# Substitutions in a nanobody against a Bacillales MpsC domain protein

The target was the Na+-translocating membrane potential-generating system MpsC domain-containing protein from Bacillales.

Target sequence: MTVSTSKLSQTIKKDLAYLYNRVNQEIYGTGVKKQRIETFDDRVIIFAQHKRVQALHMLSQNFHHLTISVDSALIVEFKSLFKGMIEDALHLKVRTILKDYDPVTEEACTIIYFEE

Starting nanobody, numbered sequentially along the chain: EVQLVESGGGLVQPGGSLRLSCAASGFSFSENPFIHWVRRAPGKGEELVARLVSNPPLTYYADSVKGRFTISADISKNTAYLQMNSLRVEDTAVYYCARLRLRWSGGDFELVPIHWGQGTLVTVSS

The predicted pose of the binder on its target:
Amino acid sequence: MTVSTSKLSQTIKKDLAYLYNRVNQEIYGTGVKKQRIETFDDRVIIFAQHKRVQALHMLSQNFHHLTISVDSALIVEFKSLFKGMIEDALHLKVRTILKDYDPVTEEACTIIYFEE
Amino acid sequence: EVQLVESGGGLVQPGGSLRLSCAASGFSFSENPFIHWVRRAPGKGEELVARLVSNPPLTYYADSVKGRFTISADISKNTAYLQMNSLRVEDTAVYYCARLRLRWSGGDFELVPIHWGQGTLVTVSS
């Protein structure tokens, strides 16, 4: 039995954007700008911009390695929370999430691989 | 055994309102907070009308019903609802309460049916 919906992919992209923004608020304390979501045969890619955590910005000159370590830890937490939200809300199995954030340009990229 | 039982269908004039109910048993909305309303109009296939995910709250409405239909759920009663306002003749269909799971397949998403109710008939006619 096939259920027809004319905009399923577009609807799911909107859902992913919503979930992404909730996780970003939780982890970084801010929403995102210039968010773009692209689908490919084996993955979904999310581009976004957001402010670095203010405390890390303030510490970056004198505590560079510490701030980089915290940036990395925030990415780990983001991926864990985002995967959980996707699986709980959309009932999609997530194989893995790859993510990086550049605090100088404030660019973020997130790649989601789904299980089939 | 999971069961979904619809009620609230009937005959209504264009511009009228109906509220459909979907009583669930064999699972709890608090454990599985997603539900769908699907309709089958005469001579047509199944169309997804609305979807509710309760936590976090995500909704979907077909373009043909946006602004007129509202999906909701009462967790304590394990019941979902579809409020249908400003009904039109083209809303005439059998309405099913369903659970549809998303699956990633070949670079796109698809809906896979898990559970269906028996349906309730809504007829919009003057």

All structures and outcomes below were computed by a predictive model, and none was verified by experiment.

## 1. Leu102Phe

Computed binding went down with Leu102Phe in CDR3. Leucine had nestled among target Leu8, Ile12, Leu90 and Leu92, whereas phenylalanine missed Leu90. Hydrogen bonds to target Ser4 and Thr5 also disappeared, suggesting that the bulkier ring shifted the nanobody.

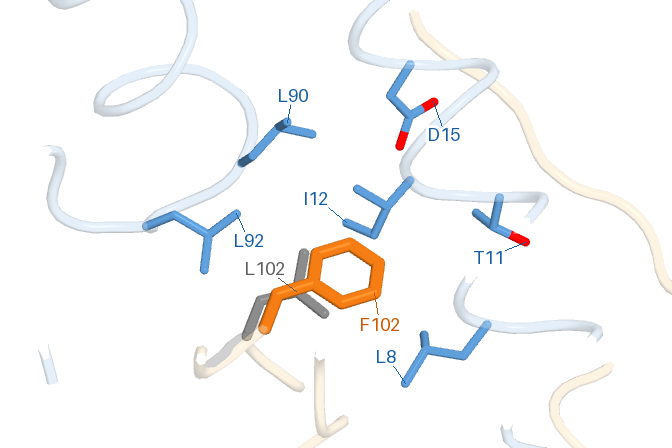
Leu102Phe near target Leu8, Ile12, Leu90 and Leu92, with the old side chain gray, the new one orange and target residues blue. The close-ups each come from a single predicted structure, whose polar contacts are dashed; the text counts only contacts that most of the models share.

## 2. Pro56Trp/Pro57Asn/Trp104Arg

Pro56Trp/Pro57Asn/Trp104Arg ranked about level with the starting design, which remained the incumbent. In CDR2, Trp56 exchanged target Tyr18 for Met85 and a hydrogen bond to Asp88, while Asn57 made no lasting contact. In CDR3, Arg104 hydrogen-bonded to the backbone of target Asp41 and Arg43 but kept only Phe114 among tryptophan's packing partners. Gains and losses may have cancelled.

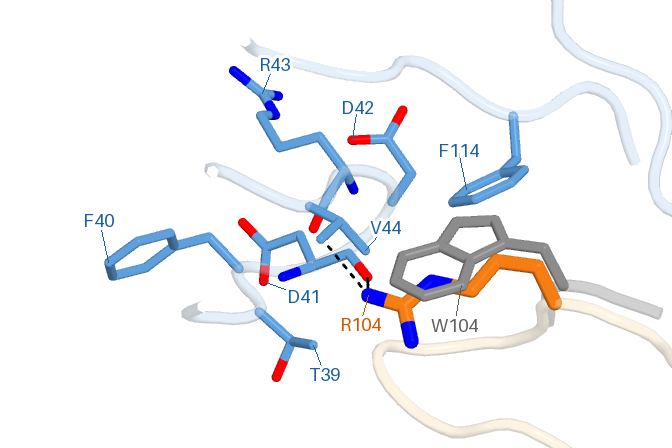
Trp104Arg beside target residues Thr39 to Val44 and Phe114.

## 3. Arg51Thr/Gly106Pro/Leu111Phe

The candidate Arg51Thr/Gly106Pro/Leu111Phe came out far behind in the prediction and could not be placed reliably on the target. Threonine could not reproduce the salt bridge from CDR2 Arg51 to target Asp15. Proline may also have strained CDR3, and phenylalanine may have crowded target Leu8, where Leu111 had rested. No single cause was isolated.

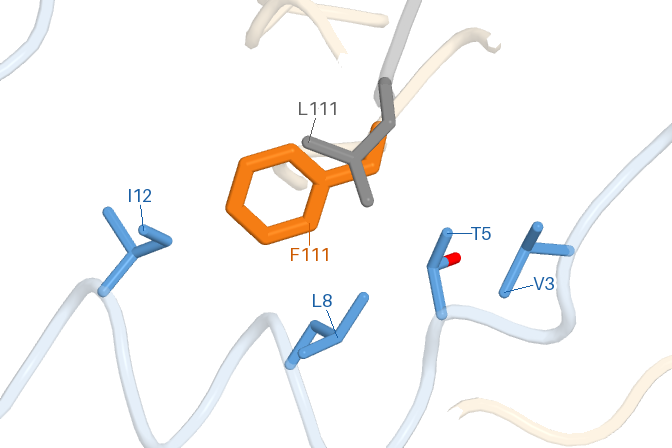
Leu111Phe with target Val3, Thr5, Leu8 and Ile12.

## 4. Trp104Arg

On its own, Trp104Arg ranked worse than the incumbent. Tryptophan had lain against target Asp42, Arg43, Val44, Phe114 and Glu116, but the new pose was too uncertain to interpret. A flexible, charged chain probably replaced that broad ring poorly, a loss the CDR2 substitutions in candidate 2 may have offset.

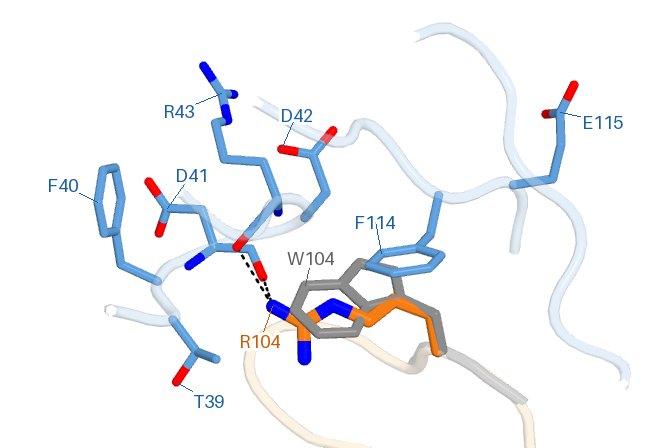
Trp104Arg near target Asp41, Asp42, Arg43 and Phe114.

## 5. Pro56Ile

Pro56Ile left computed binding essentially unchanged and was not kept. Isoleucine retained target Tyr18 and Ala89 but let go of Leu19 and Arg22. Elsewhere, new packing by binder Phe34 and Pro57 may have balanced lost backbone hydrogen bonds to target Ser4 and Asp41.

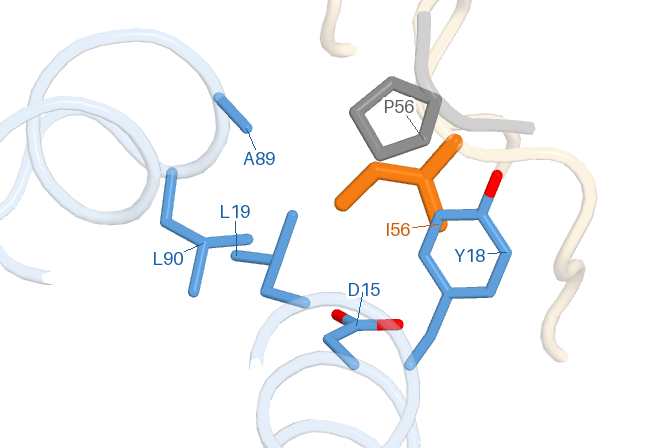
Pro56Ile near target Tyr18, Leu19 and Ala89, with the old binder superimposed on the new pose.

## 6. Pro33Tyr

With Pro33Tyr in CDR1, computed binding went up, and this candidate became the incumbent. Neither side chain touched the target consistently. Binder Gly106 gained a hydrogen bond to target Glu116, while some contacts with target Val3, Ser4 and Thr5 were lost. These changes did not explain the gain, though removing proline may have relaxed the loop.

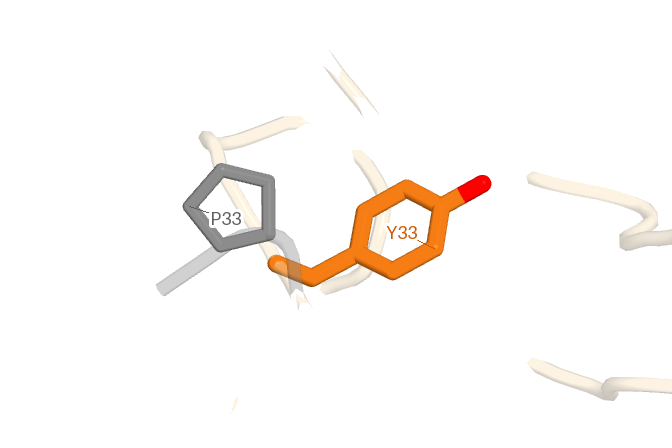
Pro33Tyr, with no target residue close enough to draw.

## 7. Leu102Asp

Leu102Asp was expected to reduce affinity sharply relative to the new incumbent. Aspartate still reached target Ile12 and Leu92 but lost Leu8 and Leu90, and binder Pro56 parted from target Tyr18 and Arg22. Burying a charge among hydrocarbon side chains is costly, which likely accounted for the size of the drop.

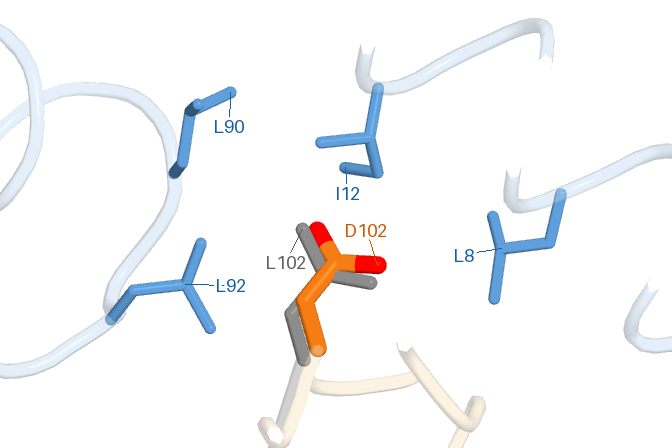
Leu102Asp among target Leu8, Ile12, Leu90 and Leu92.

## 8. Trp104Tyr

Trp104Tyr came out ahead in the prediction and was carried forward with Pro33Tyr. Tyrosine kept tryptophan's partners except target Glu116, added Thr39 and Phe40, and hydrogen-bonded to the backbone of target Phe40 and Arg43. Binder Gly106 and Gly107 also formed backbone hydrogen bonds with target Asp41. A ring tipped with a hydroxyl seemed to suit these strands, which offered both a packing surface and polar backbone groups.

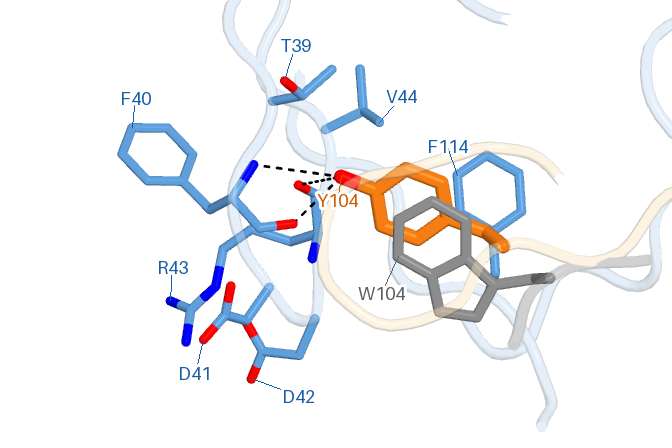
Trp104Tyr beside target Phe40, Asp41, Arg43, Val44 and Phe114.

## 9. Asn32Leu/Asn55Asp/Tyr104Phe

Against the updated incumbent, Asn32Leu/Asn55Asp/Tyr104Phe ranked worse. Both asparagines had only grazed the target, whereas Leu32 leaned on target Asp88 and Asp55 formed a salt bridge with target Arg22. Phe104 preserved the ring's packing but lost both hydrogen bonds. The missing hydroxyl was a plausible cause, although it was not tested separately.

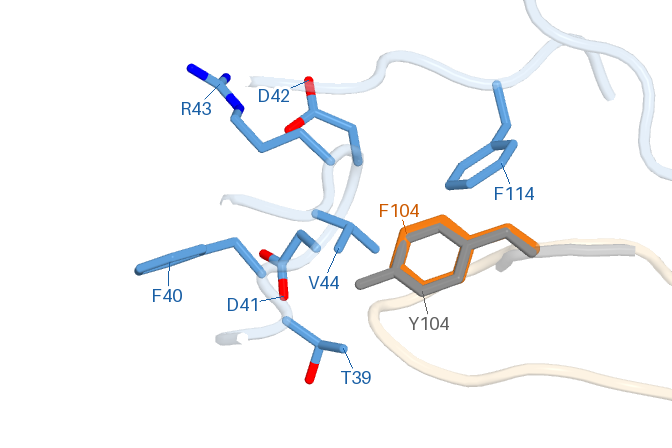
Tyr104Phe with target residues Thr39 to Val44 and Phe114.

## 10. Tyr104Arg/Gly106His/Gly107Phe

Computed binding fell steeply with Tyr104Arg/Gly106His/Gly107Phe, and no dependable pose emerged. The substitutions removed the tyrosine ring and both glycines that had bonded to target Asp41. Glycine permits backbone angles that larger residues resist, so the CDR3 turn may have been distorted as well.

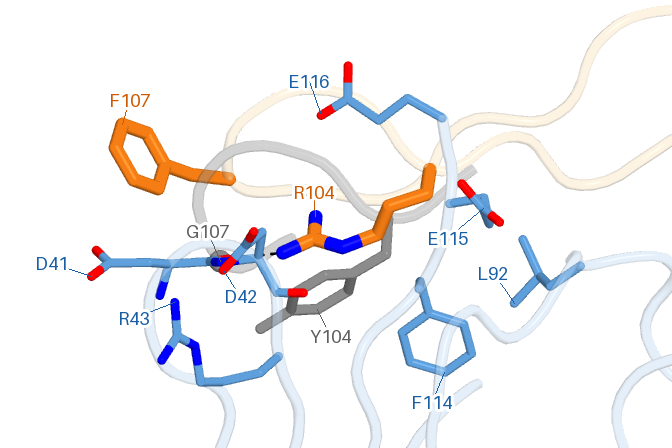
Tyr104Arg and Gly107Phe near target Asp41, Arg43, Leu92 and Phe114.

## 11. Leu100Asn/Arg103Tyr/Gly107Tyr

Leu100Asn/Arg103Tyr/Gly107Tyr ranked far worse, and its placement on the target was uncertain. In the incumbent, Leu100 had brushed target Val3, Arg103 had rested on target Glu116, and Gly107 had bonded to target Asp41. A bulky ring replacing Gly107 was again a suspect, but any of the three could have contributed.

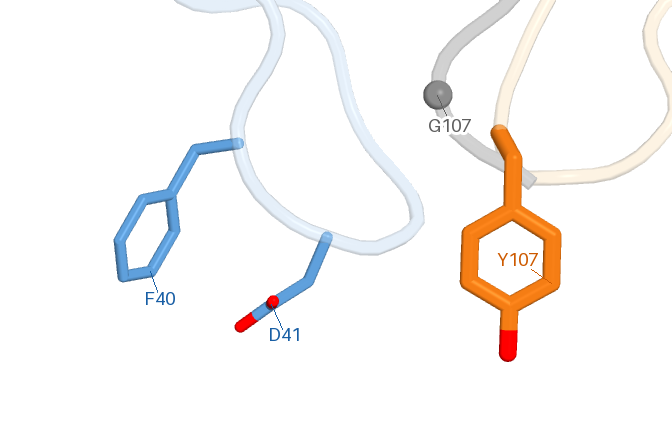
Gly107Tyr beside target Phe40 and Asp41.

## 12. Asn32Ser/Phe34Asn/Ile114Glu

Asn32Ser/Phe34Asn/Ile114Glu was expected to enhance affinity, and all three substitutions joined the incumbent. Ser32 in CDR1 and Glu114 in CDR3 had no persistent target partner, while Asn34 met target His91 as phenylalanine had. Binder Leu48 gained contact with target Leu8, and binder Leu111 with target Val3 and Thr5. The benefit thus appeared indirect and could not be assigned to one substitution.

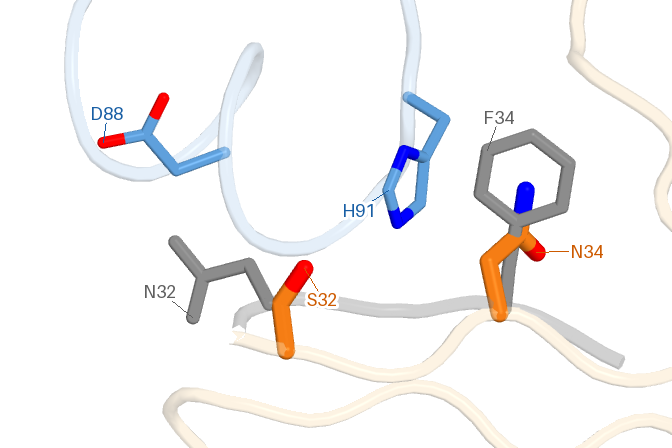
Phe34Asn and Asn32Ser near target Asp88 and His91.

## 13. Phe109Trp

The prediction put Phe109Trp, in CDR3, far behind that incumbent. Both rings touched target Ile12, Leu92 and Phe114, but tryptophan picked up Leu8 while losing the packing and backbone hydrogen bond at Ser9. Binder Leu48 and Arg103 also lost contacts, so the larger ring may have displaced other parts of the interface.

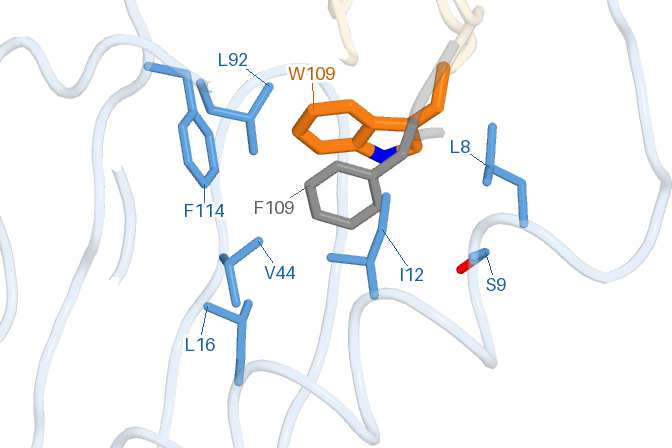
Phe109Trp among target Leu8, Ser9, Ile12, Leu92 and Phe114.

## 14. Glu110Val

Glu110Val made no appreciable difference to the ranking, so the incumbent stayed. Neither residue engaged the target steadily, which probably explained why this CDR3 position tolerated losing its charge. Neighbouring Phe109 gained contact with target Leu16 without evident benefit.

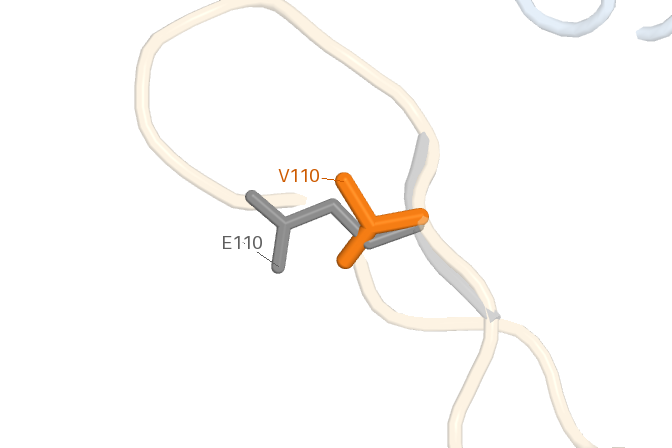
Glu110Val, with no target residue near enough to show.

## 15. Phe109Ile

Computed binding went down markedly with Phe109Ile. Isoleucine held on to target Ser9, Ile12 and Leu92 and added Leu8, but no longer reached Phe114. Binder Leu48 and Tyr60 lost packing near the target's N-terminus. Together with the tryptophan result, this suggested a site matched to phenylalanine's size and flat shape.

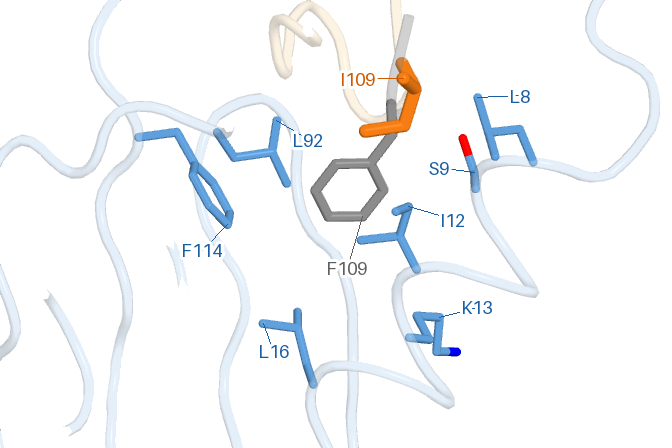
Phe109Ile among target Leu8, Ser9, Ile12, Leu92 and Phe114.

## The resulting design and the target's preferences

Candidate 12 was the best overall. It carried Asn32Ser/Pro33Tyr/Phe34Asn/Trp104Tyr/Ile114Glu, ranked far better than the starting nanobody and had a confidently predicted interface.

Final sequence: EVQLVESGGGLVQPGGSLRLSCAASGFSFSESYNIHWVRRAPGKGEELVARLVSNPPLTYYADSVKGRFTISADISKNTAYLQMNSLRVEDTAVYYCARLRLRYSGGDFELVPEHWGQGTLVTVSS

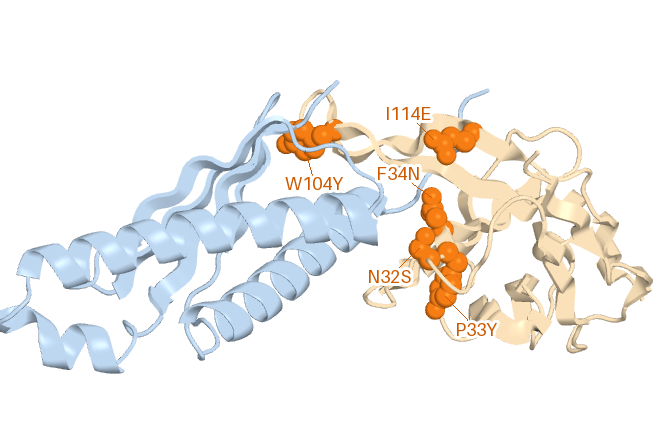
The final complex, with the target pale blue, the binder pale orange and side chains that differ from the start as orange spheres.

The predictions favored an interface built on three CDR3 side chains. Leucine at 102 and phenylalanine at 109 covered the hydrophobic patch around target Ile12 and Leu92, while tyrosine at 104 combined packing with hydrogen bonds to the backbone of target Phe40 and Arg43. Glycines at 106 and 107 bonded to target Asp41. In support, binder Pro56 and Leu58 lay against the target helix around Tyr18, and framework residues held the target's N-terminus. Tyrosine was preferred to proline at binder position 33, despite making no steady contact.

The predictions disfavored extra bulk or negative charge at 102, a larger ring or branched aliphatic chain at 109, and arginine alone at 104. Replacing Arg51, Gly106 or Gly107, or removing the Tyr104 hydroxyl, also looked risky, although that evidence came only from combined substitutions.